# Side-chain preferences of a minibinder against lumazine synthase

The binder covered a surface of bacterial 6,7-dimethyl-8-ribityllumazine synthase formed mainly by two helical segments and nearby loops, where hydrophobic side chains lay beside charged ones. The starting design, a 91-residue minibinder, met this surface with its second and third helices.

Target sequence: MPKYVEGKLNAEGLRFGIVVGRFNSFIGERLLEGALDALLRHGANDAQITVVRVPGAFEIPLTAQKMAGSGNYDALICLGAVIRGSTPHFDYVSSEVSKGIAHVSLATGVPVAFGVLTTDTIEQAIERAGTKAGNKGFDAAMTVIEIANVFKEMK

Starting binder sequence: HLNLSTPRAVERVLRRLKRRIRRLRREVERTDASADAKKLAILARRIYAYARRVGRRDKDKQRVVIQLLAAALDNLEEVLARDRRERAARQ

Backbone model:
């Protein structure tokens, strides 16, 4: 019989770091609201949540790496919006941010949820920053709660 | 805080935001505004048009889009304020 390891959706006792890009802040702040809602609904203590706002998309992976390497967090969430036509060099920026965030989790062993929107239009970004069911920040927080608990159970 | 409780209130807010868009766009065009300000002005116009389109079929979504439009215009005002300070510092 295989051993099954599962993570519960319980954020109690977990320490969270959130990195939010200020470029297109009207989207990023909606994503942050969704992420915080998910964390608090699942038992996170607001004193155990740290939010760091950074100027732009390029600062997200570096900041996440610094936080992940600190030993102060059980999980990280990266939030922001990269929109074609709004962000110079869209293809380069979206690719480098995505790769950089993935690298942080692999390099540090700290779960990092990807809640950065990379969209062709502002309408697409608005649709992903909407209600709880349609908010990528909420979904990213749910993912990272589960994976942080999987890692706890794997020890 | 936006009053979006009735269709009449929503229409008043949309008219106010449209006037705000026009005012801020004129500042962007008449000054040495940053690229960030120029792009936010374009995005605000698109968000407004989207709010009008979605409102024909989904009033709850329209309210969300209106709130995002207001936030985008707040962001544009912050960028323009930064631009004005930078211009003043160069004189």

All structures and binding outcomes here were computed, not measured.

## Trial 1

The edit was leucine 68 to proline, in binder helix 3, where the leucine lay against target Arg30 and Ile126. As a result, predicted affinity fell sharply. No reliable bound arrangement emerged, probably because proline, which lacks a backbone amide hydrogen, disrupted the helix.

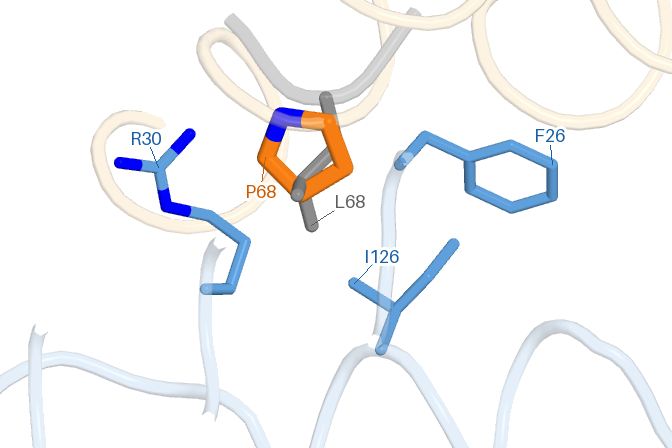
Binder leucine 68 (gray) to proline (orange), with target Phe26, Arg30 and Ile126 in blue. Dashes in these pictures mark polar contacts in a single prediction; some don't hold up in repeat predictions, and the text doesn't count them.

## Trial 2

Binder Tyr50, in helix 2, touched target Glu123 and Ile126 and hydrogen-bonded to Glu127. Changing tyrosine 50 to asparagine yielded a binder predicted to grip far less firmly than the starting design. Its placement was uncertain, and asparagine was probably too short to replace the ring.

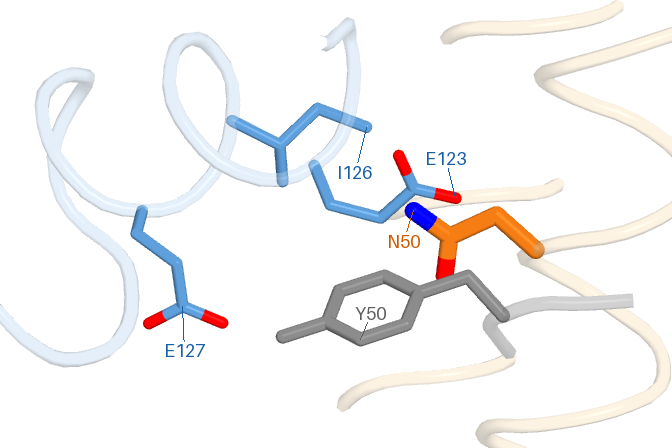
Tyrosine 50 to asparagine, with target Glu123, Ile126 and Glu127.

## Trial 3

Leucine 68 to phenylalanine replaced the binder side chain resting on target Arg30 and Ile126. Modelled binding improved, and the edit was carried forward. The ring kept both contacts and added target Ile27 and Ala129, suggesting that it filled a hydrophobic hollow more completely. Elsewhere, binder Leu43 gained contact with target Phe26, while binder Tyr50 lost target Ile126.

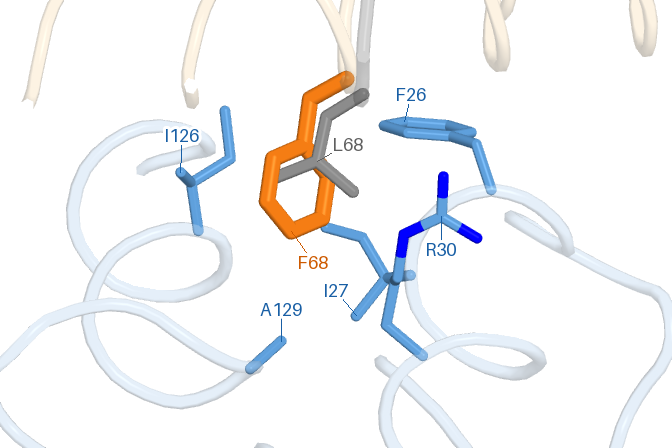
Leucine 68 to phenylalanine, with target Ile27, Arg30, Ile126 and Ala129.

## Trial 4

Phenylalanine 68 to tyrosine added a hydroxyl to the ring seated among target Ile27, Arg30, Ile126 and Ala129. Computed affinity dropped steeply, so Phe68 stayed. Tyrosine kept those neighbors and hydrogen-bonded to the backbone of target Ala129, and the binder gained contacts elsewhere. The contacts did not explain the loss, though burying a polar hydroxyl may have been costly.

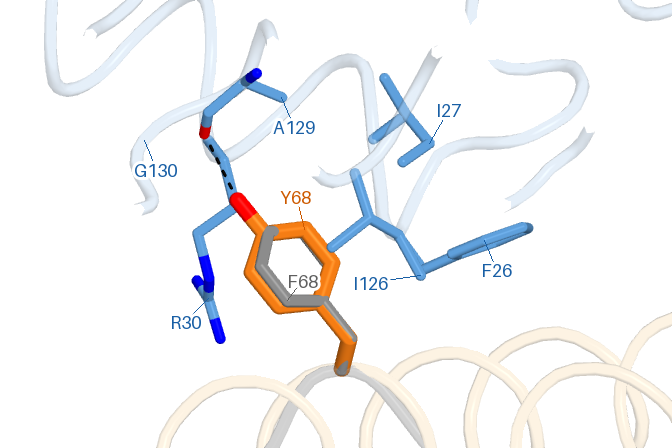
Phenylalanine 68 to tyrosine, with target Ile27, Arg30, Ile126 and Ala129.

## Trial 5

In helix 3, binder Ala72 sat against target Phe26. Alanine 72 to tyrosine gave a binder expected to hold much less firmly than the best design so far. It could not be placed with confidence, perhaps because so large a ring did not fit beside the target's own.

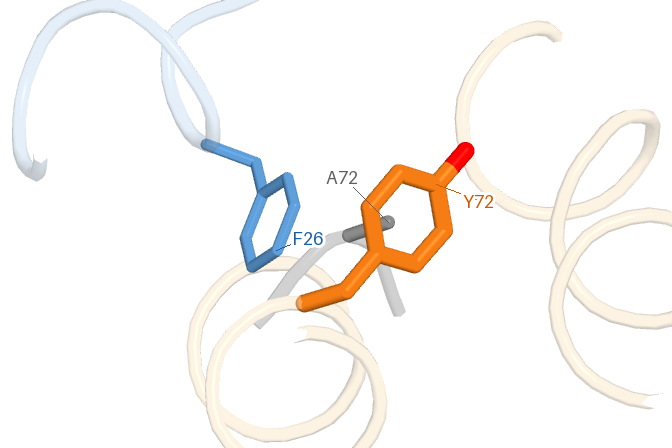
Alanine 72 to tyrosine, with target Phe26.

## Trial 6

Tyrosine 50 to lysine replaced the binder residue that touched target Glu123 and hydrogen-bonded to Glu127. Predicted binding deteriorated greatly, and no dependable complex was found. A positive charge might seem suited to two glutamates, but a flexible chain apparently could not stand in for the ring.

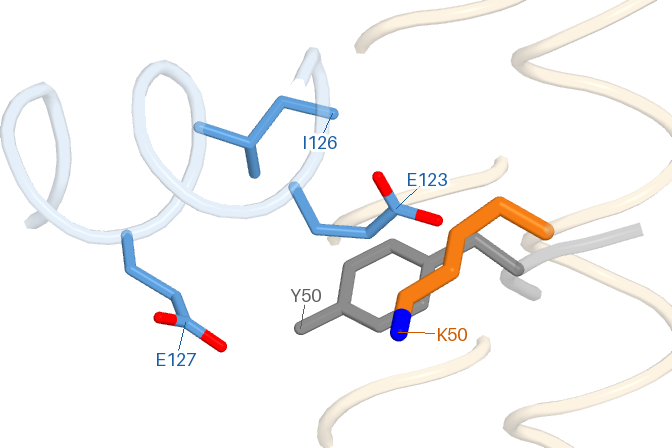
Tyrosine 50 to lysine, with target Glu123, Ile126 and Glu127.

## Trial 7

Binder Lys39, in helix 2, had touched target Ser86 at the start but had no steady partner in the best design so far. As a result of changing lysine 39 to tryptophan, predicted affinity rose greatly, and the edit was kept.

The indole lay against target Phe23, Ile83, Gly85 and Ser86, and the residue hydrogen-bonded to target Asn24. A broad ring with a hydrogen-bond donor probably suited this patch, made mostly of loops. Binder Asp36 also reached target Phe23, and binder Tyr50 regained target Ile126.

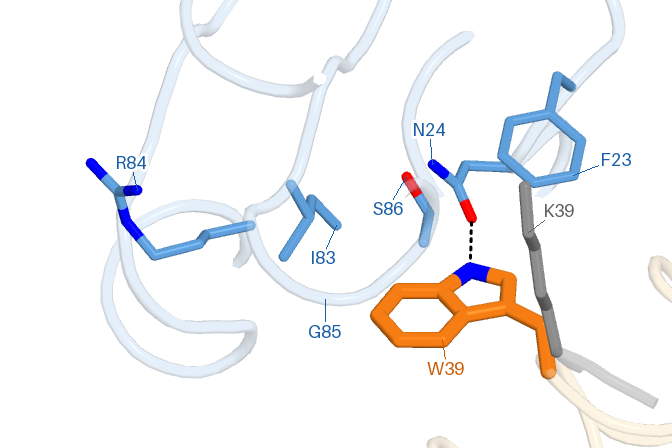
Lysine 39 to tryptophan, with target Phe23, Asn24, Ile83, Gly85 and Ser86.

## Trial 8

Binder Leu43, in helix 2, contacted target Phe26 and Ile122. Leucine 43 to isoleucine yielded a binder predicted to grip about as firmly, and leucine stayed. Isoleucine met the same partners, suggesting that hydrophobic bulk mattered more here than branching.

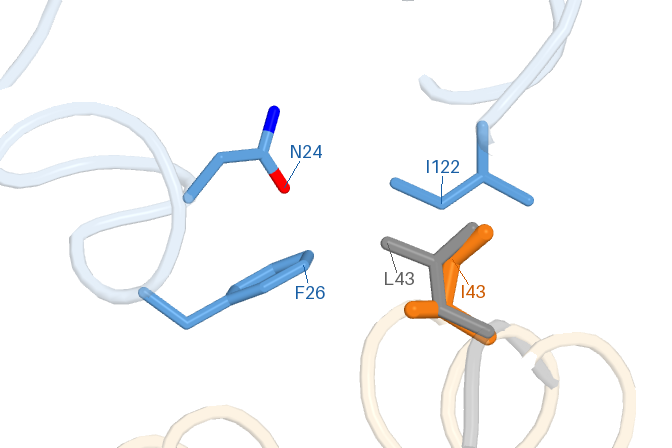
Leucine 43 to isoleucine, with target Asn24, Phe26 and Ile122.

## Trial 9

Valine 64 to histidine altered a binder helix 3 residue that only grazed target Arg30 and Gly130. Computed binding deteriorated, and the edit was dropped. Histidine merely brushed target Thr131, while binder Tyr50 lost target Ile126. The larger, more polar ring may have disturbed neighboring packing.

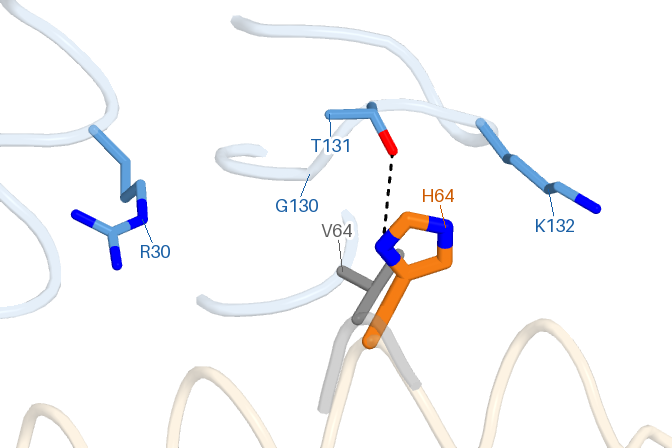
Valine 64 to histidine, with target Arg30, Gly130 and Thr131.

## Trial 10

Tyrosine 50 to lysine was tried with binder Trp39 present, where the tyrosine touched target Glu123 and Ile126 and hydrogen-bonded to Glu127. Modelled affinity decreased sharply, so Tyr50 remained. Lysine kept only the Glu123 contact and formed no salt bridge, suggesting that charge did not compensate for the lost ring and hydrogen bond.

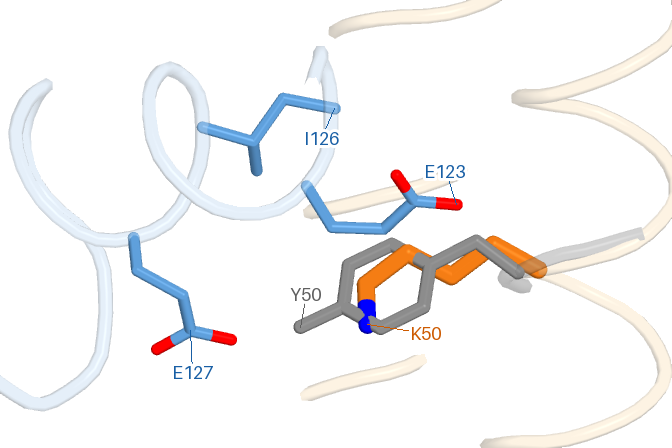
Tyrosine 50 to lysine, with target Glu123, Ile126 and Glu127.

## Trial 11

Binder Asn75, in helix 3, hydrogen-bonded to the side chain and backbone of target Ser25. Asparagine 75 to tryptophan produced a far weaker predicted grip and was discarded. Tryptophan only skimmed target Arg22 and Ser25. Binder Phe68 gained target Phe26, but binder Asp36 and Trp39 both lost target Phe23. The site probably favored a compact hydrogen-bonding group over bulk.

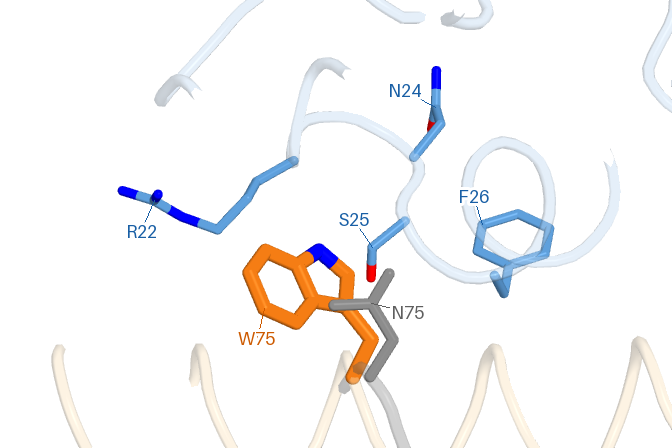
Asparagine 75 to tryptophan, with target Arg22, Ser25 and Phe26.

## Trial 12

Aspartate 36 to glutamate lengthened a binder helix 2 side chain that touched target Phe23. Predicted binding improved, and the edit was carried forward. Glutamate kept that contact, while binder Asn75 gained packing against target Phe26 and a hydrogen bond to its backbone. The extra methylene may have let the binder settle more favorably.

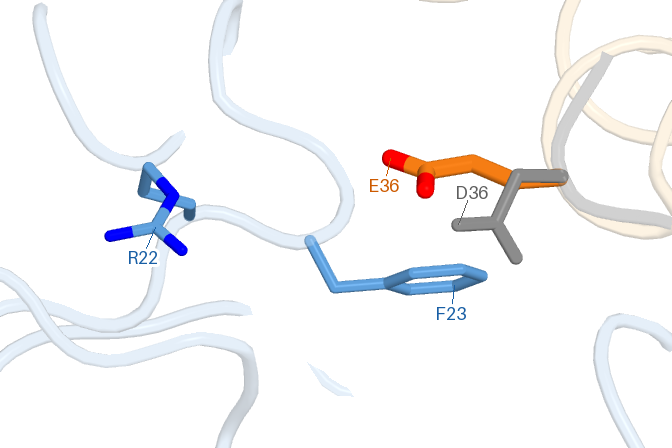
Aspartate 36 to glutamate, with target Arg22 and Phe23.

## Trial 13

Binder Lys61, in helix 3, formed a salt bridge with target Glu127. After the edit of lysine 61 to arginine, computed affinity held about level, and lysine stayed. Arginine made the same bridge, so either positive group appeared to serve.

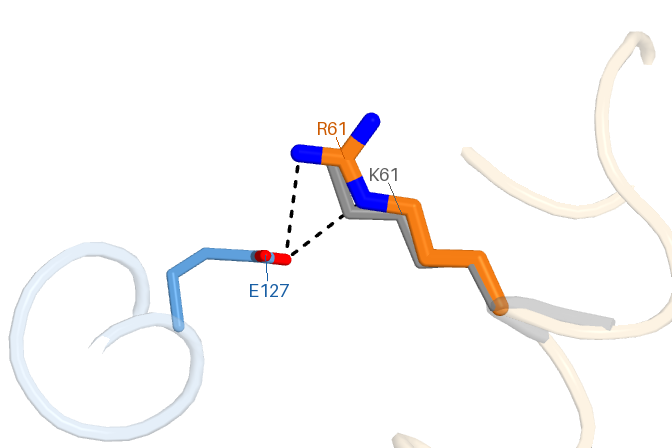
Lysine 61 to arginine, with target Glu127.

## Trial 14

Leucine 43 to aspartate changed the binder residue lying against target Phe26 and Ile122. The resulting binder was expected to grip far less firmly and was set aside. Aspartate traded both contacts for a hydrogen bond to target Ser86. Although binder Arg46 gained a salt bridge to target Glu123, binder Trp39 lost target Phe23, Asn24 and Ile83. A charge in this hydrophobic patch probably unsettled the tryptophan one turn away.

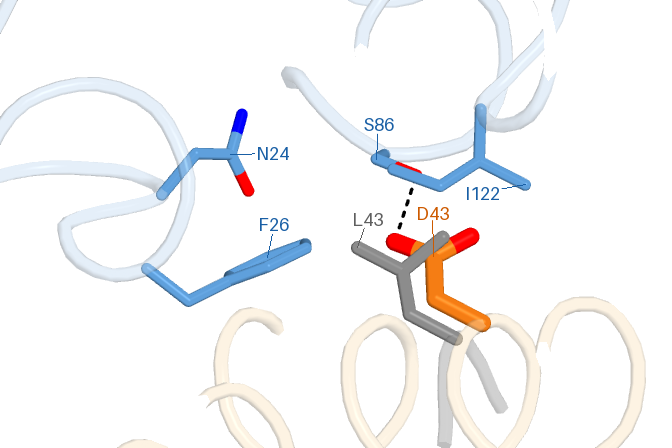
Leucine 43 to aspartate, with target Phe26, Ser86 and Ile122.

## Trial 15

Leucine 40 to glycine removed a binder helix 2 side chain that touched target Phe26. Modelled binding deteriorated, so leucine was retained. Glycine made no lasting contact, and binder Asn75 lost its packing against target Phe26 and its hydrogen bonds to the backbone of target Ser25 and Phe26. Lost packing and a more flexible helix may both have contributed.

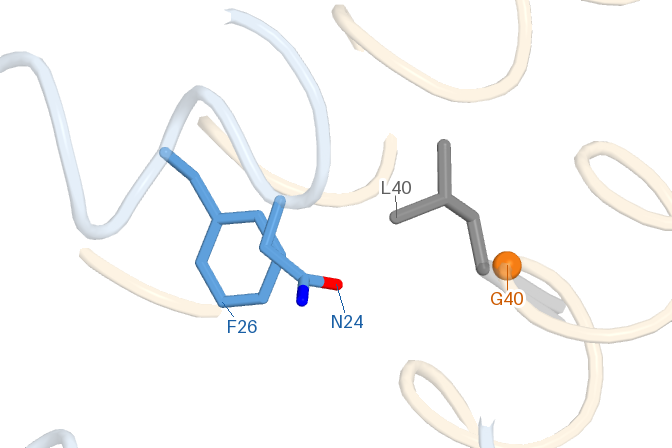
Leucine 40 to glycine, with target Asn24 and Phe26.

## The best design and what the target favored

The best design overall combined leucine 68 to phenylalanine, lysine 39 to tryptophan and aspartate 36 to glutamate. It was predicted to bind far better than the start, with a confidently modelled interface.

Final binder sequence: HLNLSTPRAVERVLRRLKRRIRRLRREVERTDASAEAKWLAILARRIYAYARRVGRRDKDKQRVVIQFLAAALDNLEEVLARDRRERAARQ

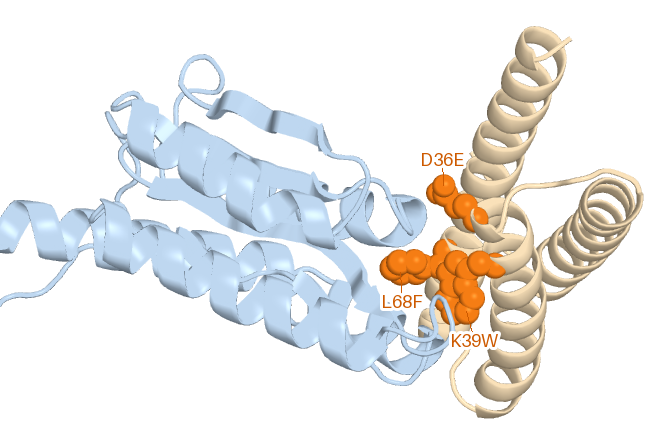
The final complex, with the target pale blue, the binder pale orange and side chains that differ from the start as orange spheres.

The predictions favored three aromatic anchors on the binder: tryptophan at 39 against target Phe23 and Ile83, tyrosine at 50 beside target Glu123 and Glu127, and phenylalanine at 68 against target Ile27 and Ile126. Around target Phe26, they favored leucine at binder position 40, leucine or isoleucine at 43, and a small alanine at 72. Binder Ile47 and Ala71 also touched that ring but were never varied.

Among polar binder positions, the predictions favored glutamate over aspartate at 36 and a hydrogen-bonding asparagine at 75, and accepted lysine or arginine at 61. They argued against proline or tyrosine at 68, asparagine or lysine at 50, aspartate at 43, glycine at 40, and the larger rings tried at 64, 72 and 75.